Client: The target is a bacterial acyl-CoA thioesterase: MTNEQMLAFSNQDRFAAHCGCELIEACNGKAKTRMVVKKEHLNGAGVVHGGAIFTLADFAFAMASNSHGNLALAINVTVSFMTAVKTGVLTAEVNEISRNHKLAAYVMRVTGEKGDLVASLQGTVYRKKDQLPLNSAVPTD

The starting nanobody, numbered sequentially, is: QVQLVETGGGLVQPGGSLRLSCTASGFTGIIGRETWYRQAPGKQRELVAVIYSSSGSTNYTDSVRGRFTISRDNTKNMVYLQMNSLKPEDTAVYYCNVGGSDSWGQGTQVTVSS

The two are predicted to dock like this:
């Protein structure tokens, strides 16, 4: 898929947008995303919510797994949270480790500004023959 | 309730410039990104530009890269699209969108014609 197509697809993810996730790059089973930590990301202990970290990584995972043009649907994701974070910028990187006609597997890492590991993830997708839905609905009038 | 108002469209000759503005109200929570789309007659709506609220990073479709600039004024809560070197193929209704909202304004018409 082209960079323009990946950008358009990324813009359809409303939950990632709500959480402040940004697409840096996505192509050929790889993706990189970023999130600037805001107070709304913090849990009751004053550190970044595990759900926010997961959402950032999941956004990168979706971009990477759909970068081949087929619709890819997540089957499972496993996450381990390594380091608590309060501020700064979090970066998620996703790499494809295996792909066939039906399944693909990915590893994901979330790092802080200093490159420290914040979370480690692995996930798999089911690959459909259907193409990505890239167009928004048009106004009838 | 999210409401969007686009302004600044008009008729301009090829090579001309326009600046579009977008005001948005009724939001709660994080606004992670703001986007300009356009729709030409008989075509589907297409992405033009995106700005990410937290970092100020921007991205563009290839057809407008280097000619259009998306920007934001945080003090006025306004988003702009500066359009330079306009071409007839830029003729469309331009819409802004916040956070991937289902809410759309009426848009603003841009017509590039000699």
């Amino acid at each position: 898929m082209t960079n323009e197509q990946m950008l358009a697809f990324s813009n359809q993810d409303r939950f990632a947008a709500h959480c402040g996730c940004e697409l840096i790059e996505a192509c050929n089973g790889k993706a990189k995303t970023r999130m600037v930590v805001k107070k709304e990301h913090l849990n009751g202990a004053g550190v970044v919510h595990g759900g926010a970290i997961f959402t950032l990584a999941d956004f990168a995972f979706a971009m990477a797994s759909n970068s081949h043009g087929n619709l890819a649907l997540a089957i499972n994701v496993t996450v381990s949270f390594m380091t608590a974070v309060k501020t700064g910028v979090l970066t998620a990187e996703v790499n494809e480790i295996s792909r066939n006609h039906k399944l693909a597997a990915y590893v994901m890492r979330v790092t802080g500004e200093k490159g420290d590991l914040v979370a480690s993830l692995q996930g798999t997708v089911y690959r459909k023959k259907d193409q990505l839905p890239l167009n928004s609905a048009v106004p009838t009038d | 309730q999210v409401q969007l108002v686009e302004t600044g469209g008009g008729l301009v000759q090829p090579g001309g410039s326009l600046r579009l503005s977008c005001t948005a109200s009724g939001f709660t929570g994080i606004i992670g990104r703001e986007t300009w789309y356009r729709q030409a007659p008989g075509k589907q709506r297409e992405l033009v530009a995106v700005i990410y609220s937290s970092s100020g990073s921007t991205n563009y479709t290839d057809s407008v890269r280097g000619r259009f600039t998306i920007s934001r004024d945080n003090t006025k809560n306004m988003v702009y699209l500066q359009m330079n070197s306009l071409k007839p193929e830029d003729t469309a209704v331009y819409y802004c969108n916040v956070g991937g909202s289902d809410s759309w304004g009426q848009g603003t018409q841009v017509t590039v014609s000699s």

Consultant: All structures and effects of sequence changes here come from computer predictions, not measurements.

Client: What do the binder replacements I30T and R33L do in CDR1?

Consultant: I30 rests against target E40 and H41, while R33 hydrogen-bonds to target N11 and touches A17. This candidate comes out far behind the start, our template. It has no reliable modelled placement, and neither replacement can be singled out.

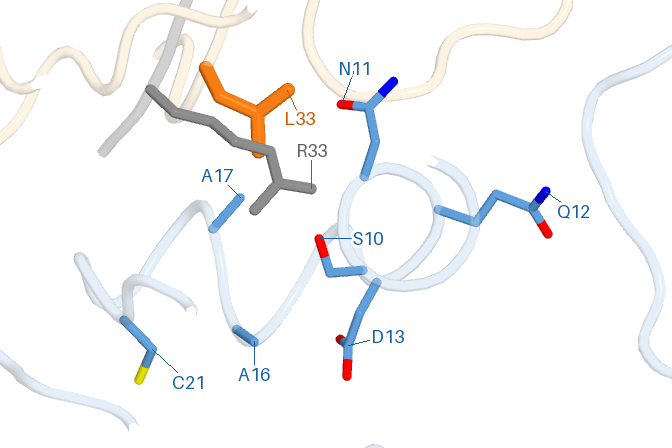
R33L near target N11 and A17, with the old side chain gray, the new one orange and target residues blue. Here and below, any dashes link polar atoms that lie close in one sampled model; the text goes by what most predictions agree on, which may be fewer bonds.

Client: What about I30T with V50A and S55D?

Consultant: In CDR2, V50 touches target L7 and S55 hydrogen-bonds to target E22. The prediction puts this far behind, with no dependable pose. Aspartate may repel E22, though both smaller side chains could also cost packing.

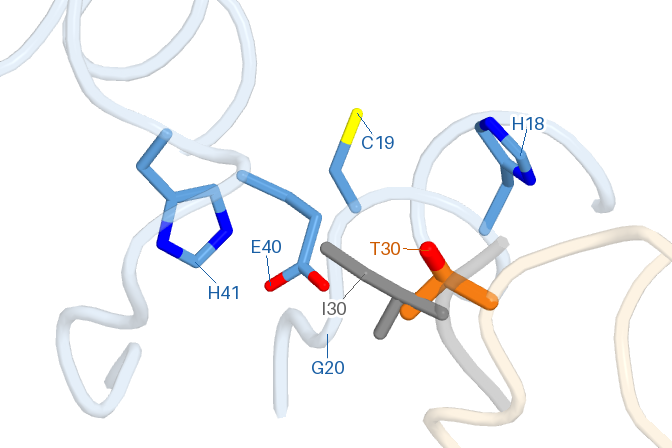
I30T, overlaid on the template's pose, near target E40 and H41.

Client: And Y52S alone?

Consultant: Y52, in CDR2, lies against target E22 and hydrogen-bonds to the L23 backbone. Serine falls far behind. The binder's placement becomes uncertain, plausibly because serine has neither the ring's surface nor its reach.

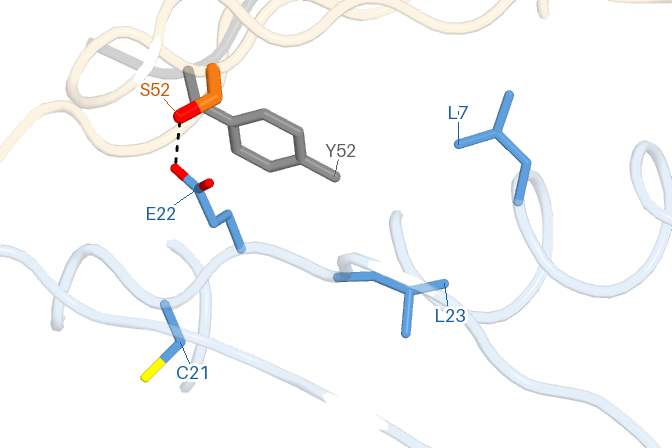
Y52S beside target E22 and L23.

Client: How does G100R fare in CDR3?

Consultant: G100 hydrogen-bonds through its backbone to target R14. The candidate comes out behind. No clear pose emerges, but a bulky positive side chain probably sits poorly beside another arginine.

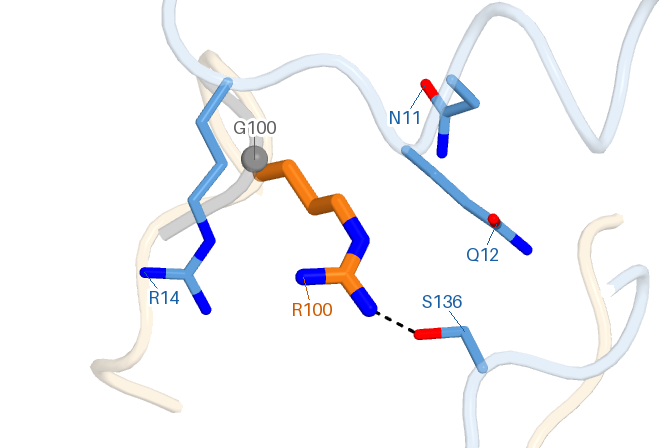
G100R near target Q12 and R14.

Client: What about G99N with S101G?

Consultant: G99 only grazes target R14 and A17, and S101 has no steady partner. This comes out far ahead and becomes the template. N99 packs against target A17 and hydrogen-bonds to H18, while G101 brushes R14. Binder Y52 loses its bond to target L23. Asparagine's reach to the helix may explain the gain, but the replacements are not separated.

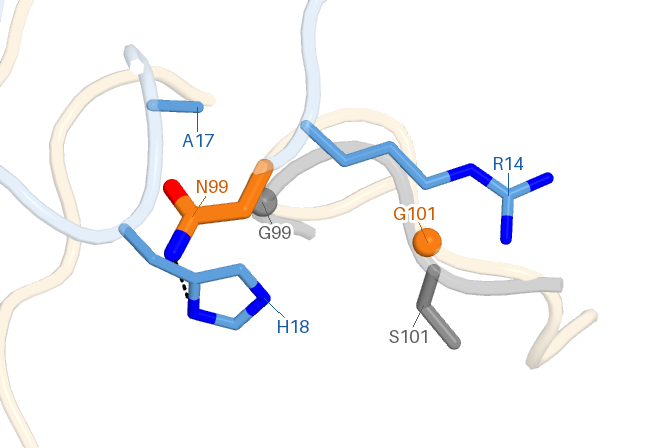
G99N and S101G with target R14, A17 and H18.

Client: Next, V50I, N99S and D102E?

Consultant: V50 meets target L7, N99 holds target H18, and D102 forms a salt bridge with target R14. The candidate lands far behind. I50 adds target N11 and E102 keeps the bridge, but S99 loses H18, and binder G32 loses its backbone bond to target A17. Serine may be too short here.

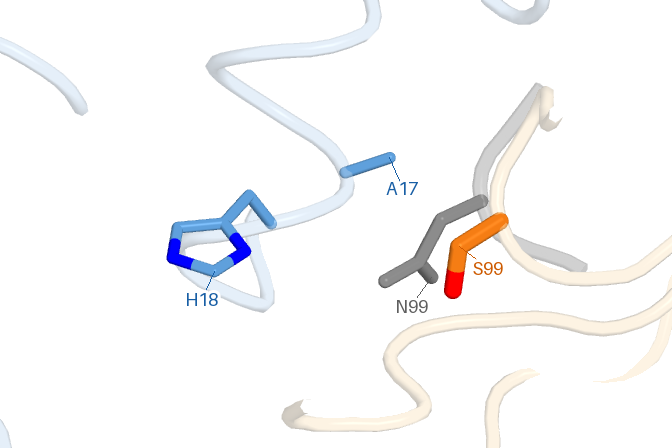
N99S beside target A17 and H18.

Client: What does G100A do?

Consultant: The glycine offers target R14 just its backbone bond. Alanine comes out ahead and joins the template. It keeps that bond and packs against target Q12 and R14. A methyl group apparently fits where arginine's size or charge does not.

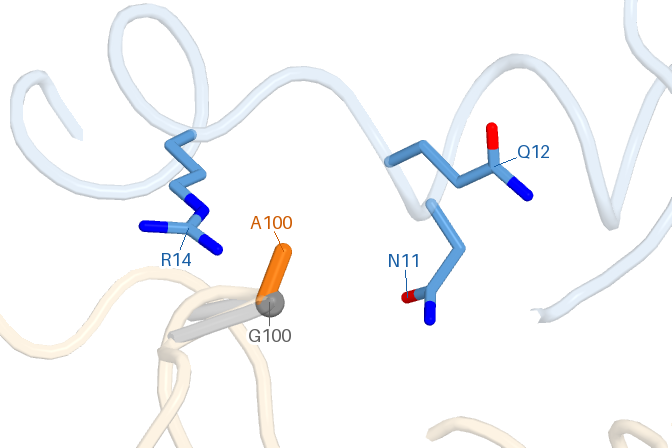
G100A among target N11, Q12 and R14.

Client: And G29M, I30V and I31P together?

Consultant: G29 skims target E40, I30 nestles among target C19, K38, E40 and H41, and I31 has no lasting contact. The trio trails far behind. M29 reaches target H18, but V30 merely grazes E40, and binder G32's backbone bond disappears. Shorter valine may lose packing, or proline may reshape the loop.

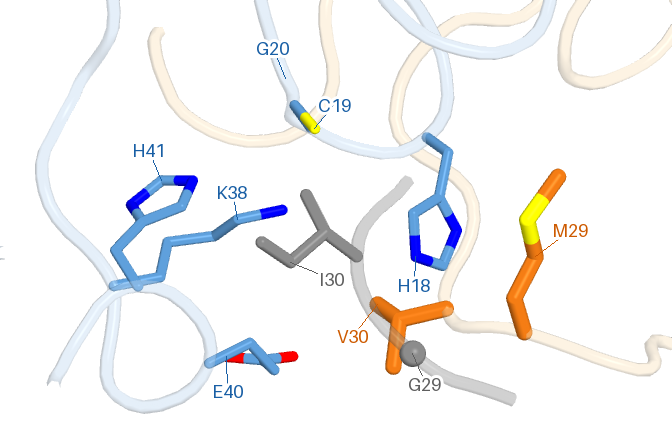
I30V and G29M near target H18, K38, E40 and H41.

Client: What about G32Q with G101D?

Consultant: G32 bonds backbone to backbone with target A17, and G101 lightly touches target R14. This ends up far behind. Q32 hydrogen-bonds to target H18 and K38, but binder I30 loses much of its packing, and D101 finds no partner. Glutamine may gain its bonds by displacing the loop.

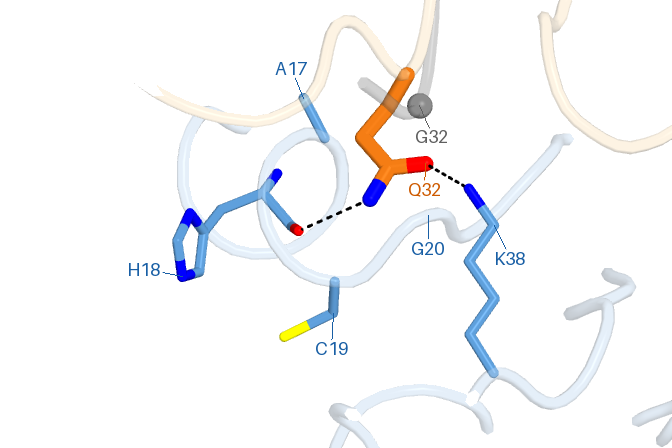
G32Q near target A17, H18 and K38.

Client: How about Y52H?

Consultant: In this template, Y52 leans on target E22 and L23. Histidine comes out far behind. It retains only E22, binder V50 leaves target L7, and binder R33 switches backbone partners. The smaller ring probably seats the binder differently.

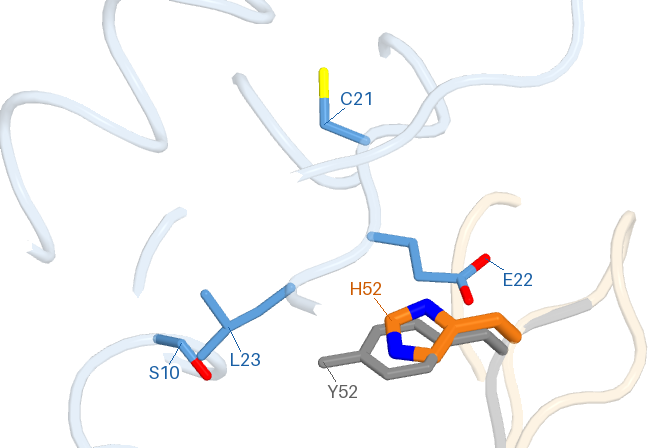
Y52H beside target E22 and L23.

Client: And S55G with G101L?

Consultant: S55 hydrogen-bonds to target E22 and R34, while G101 hardly meets target R14. The prediction places this far behind. G55 keeps only the backbone bond to E22, and L101 makes no stable contact. Losing the hydroxyl may matter, as may losing glycine's flexibility at 101.

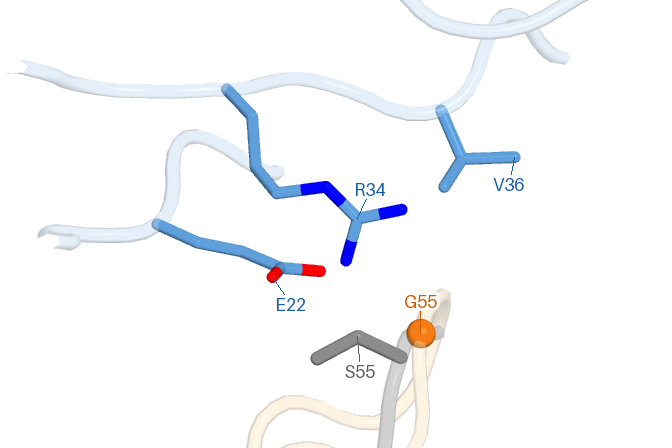
S55G near target E22, R34 and V36.

Client: What happens with R33Y and D102Y?

Consultant: Here R33 bonds to the target backbone at S10 and C21, and D102 pairs with target R14. The candidate comes out behind. Y33 still covers target N11 and A17, but bonds only to the N11 backbone. Y102 lies against R14 and hydrogen-bonds to it. Tyrosine at 33 probably cannot reproduce arginine's spread of hydrogen bonds.

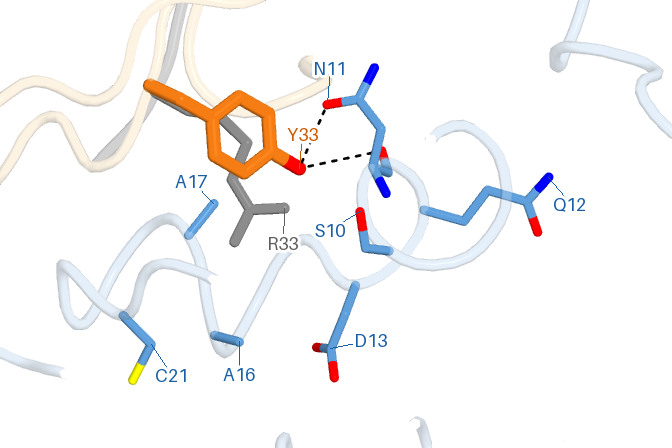
R33Y among target S10, N11, A17 and C21.

Client: And S54D, T58A and D102Y?

Consultant: S54 touches target V36 and bonds through its backbone to E22. T58 has no regular contact, and D102 bridges to target R14. This moves ahead, and all three enter the template. D54 adds a salt bridge to target K38 despite the nearby negative E22, A58 stays uninvolved, and Y102 engages target R14 and D141. Either D54 or Y102 could supply the gain, which also casts suspicion on R33Y in the previous candidate.

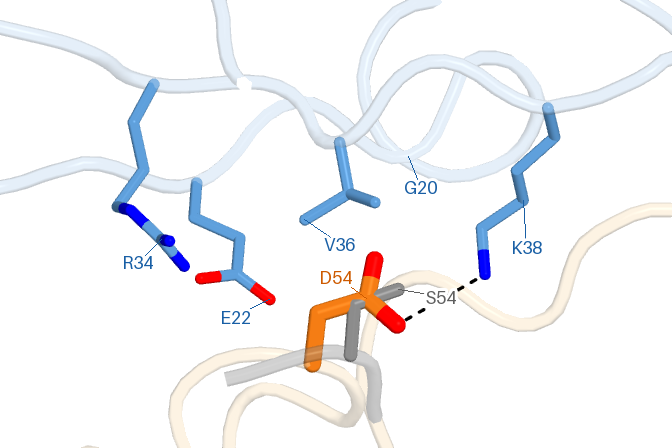
S54D near target E22, V36 and K38.

Client: What does V50I do alone?

Consultant: V50 sits against target L7. The candidate comes out about level, so the template keeps valine. I50 also reaches target N11, without evident benefit. This suggests that the earlier setback involving V50I owes more to N99S or D102E.

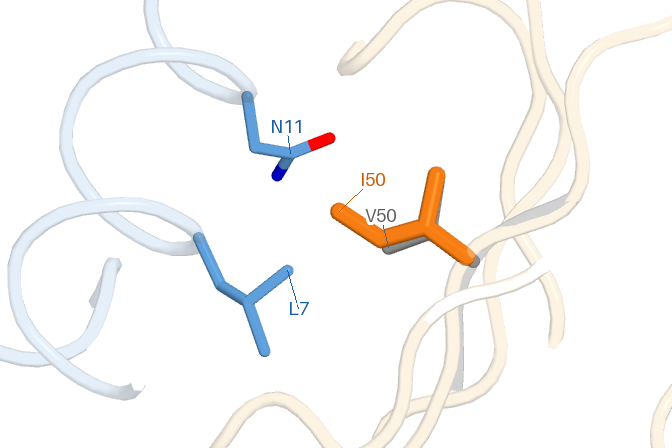
V50I beside target L7 and N11.

Client: Suppose we restore starting residues with N99G and Y102D?

Consultant: N99 contacts target A17 and H18, and Y102 contacts target R14 and D141. The reversal drops far behind. D102 regains its salt bridge, but G99 loses H18, as does binder F27, and binder G32's backbone bond goes. As with N99S, this hints that asparagine helps seat CDR1 too.

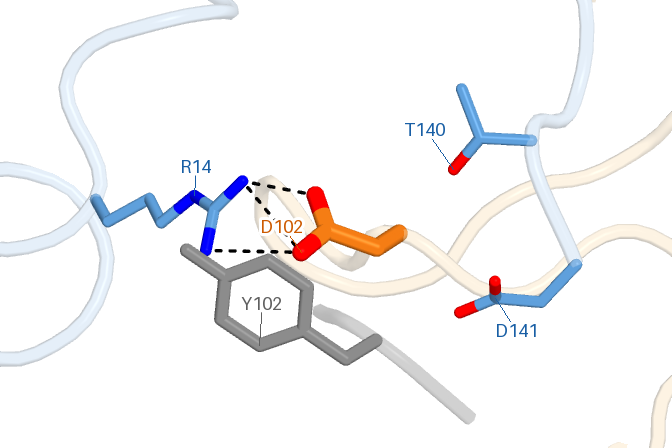
Y102D near target R14 and D141.

Client: What about D54K, S55K and A100H?

Consultant: D54 pairs with target K38, S55 bonds to target E22, and A100's backbone bonds to target R14. This comes out far behind, without a trustworthy pose. The lysines may be repelled by target R34 and K38, and histidine may crowd R14.

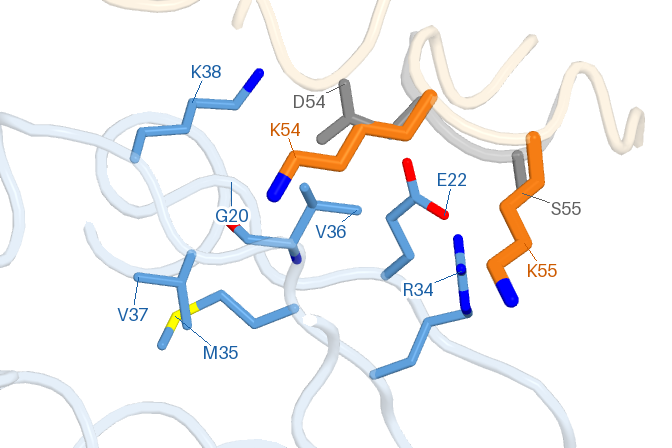
D54K and S55K, overlaid on the template's pose, near target E22, R34 and K38.

Client: And G32D, S55G and Y102N?

Consultant: The old residues hydrogen-bond to target A17, E22 and R14, respectively. The candidate falls far behind. Its placement is unresolved, so contacts cannot explain why. Crowding at 32, or losing the hydroxyl or ring, could each contribute.

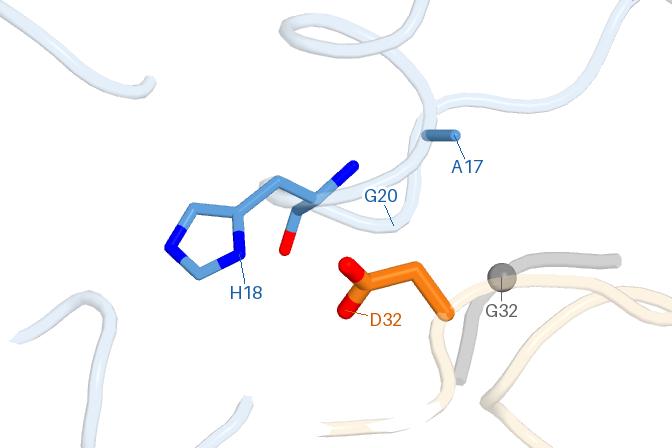
G32D near target A17, H18 and G20.

Client: How does Y52W fare?

Consultant: Y52 covers target E22 and L23 and, in this template, bonds to the L23 backbone. Tryptophan comes out behind. It keeps the packing but lacks that bond, and binder D54 and S55 lose their backbone bonds to E22. With serine and histidine also trailing, tyrosine's size and hydroxyl seem best matched to this site.

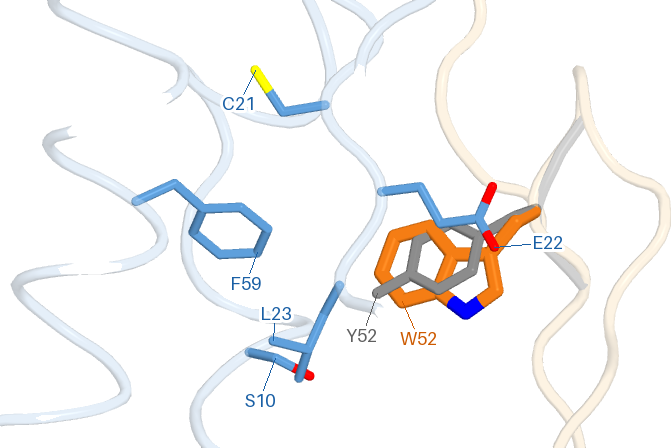
Y52W near target E22, L23 and F59.

Client: Which design is best overall?

Consultant: The template carrying S54D, T58A, G99N, G100A, S101G and D102Y comes out far ahead of the start, with a confidently predicted interface: QVQLVETGGGLVQPGGSLRLSCTASGFTGIIGRETWYRQAPGKQRELVAVIYSDSGSANYTDSVRGRFTISRDNTKNMVYLQMNSLKPEDTAVYYCNVNAGYSWGQGTQVTVSS

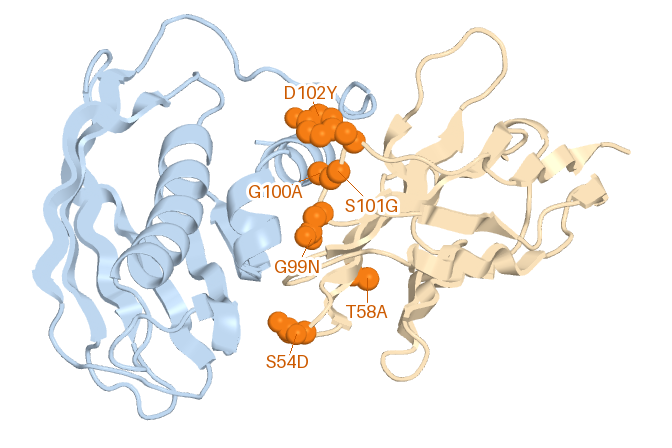
The final complex, with the target pale blue, the binder pale orange and side chains differing from the start as orange spheres.

Client: So what does this target want from a binder?

Consultant: In CDR1, the predictions favor isoleucine at 30 against target E40 and H41, glycine at 32 for a close backbone approach to A17, and arginine at 33 donating hydrogen bonds to the target backbone. In CDR2, they favor valine or isoleucine at 50 on target L7, tyrosine at 52 against E22 and L23, aspartate at 54 near K38, and serine at 55 bonding to E22.

In CDR3, they favor asparagine at 99 for target H18, then alanine, glycine and tyrosine at 100 to 102 around target R14. The unchanged framework adds contacts around target E4, L7 and V138.

Only binder positions 50, 52 and 100 are tested alone, so the other preferences are less certain. The predictions argue against replacing Y52, shortening I30 or N99, adding bulk at 32, putting large residues at 100, or placing lysines at 54 and 55. They also suggest that a new contact seldom pays when neighboring residues lose theirs.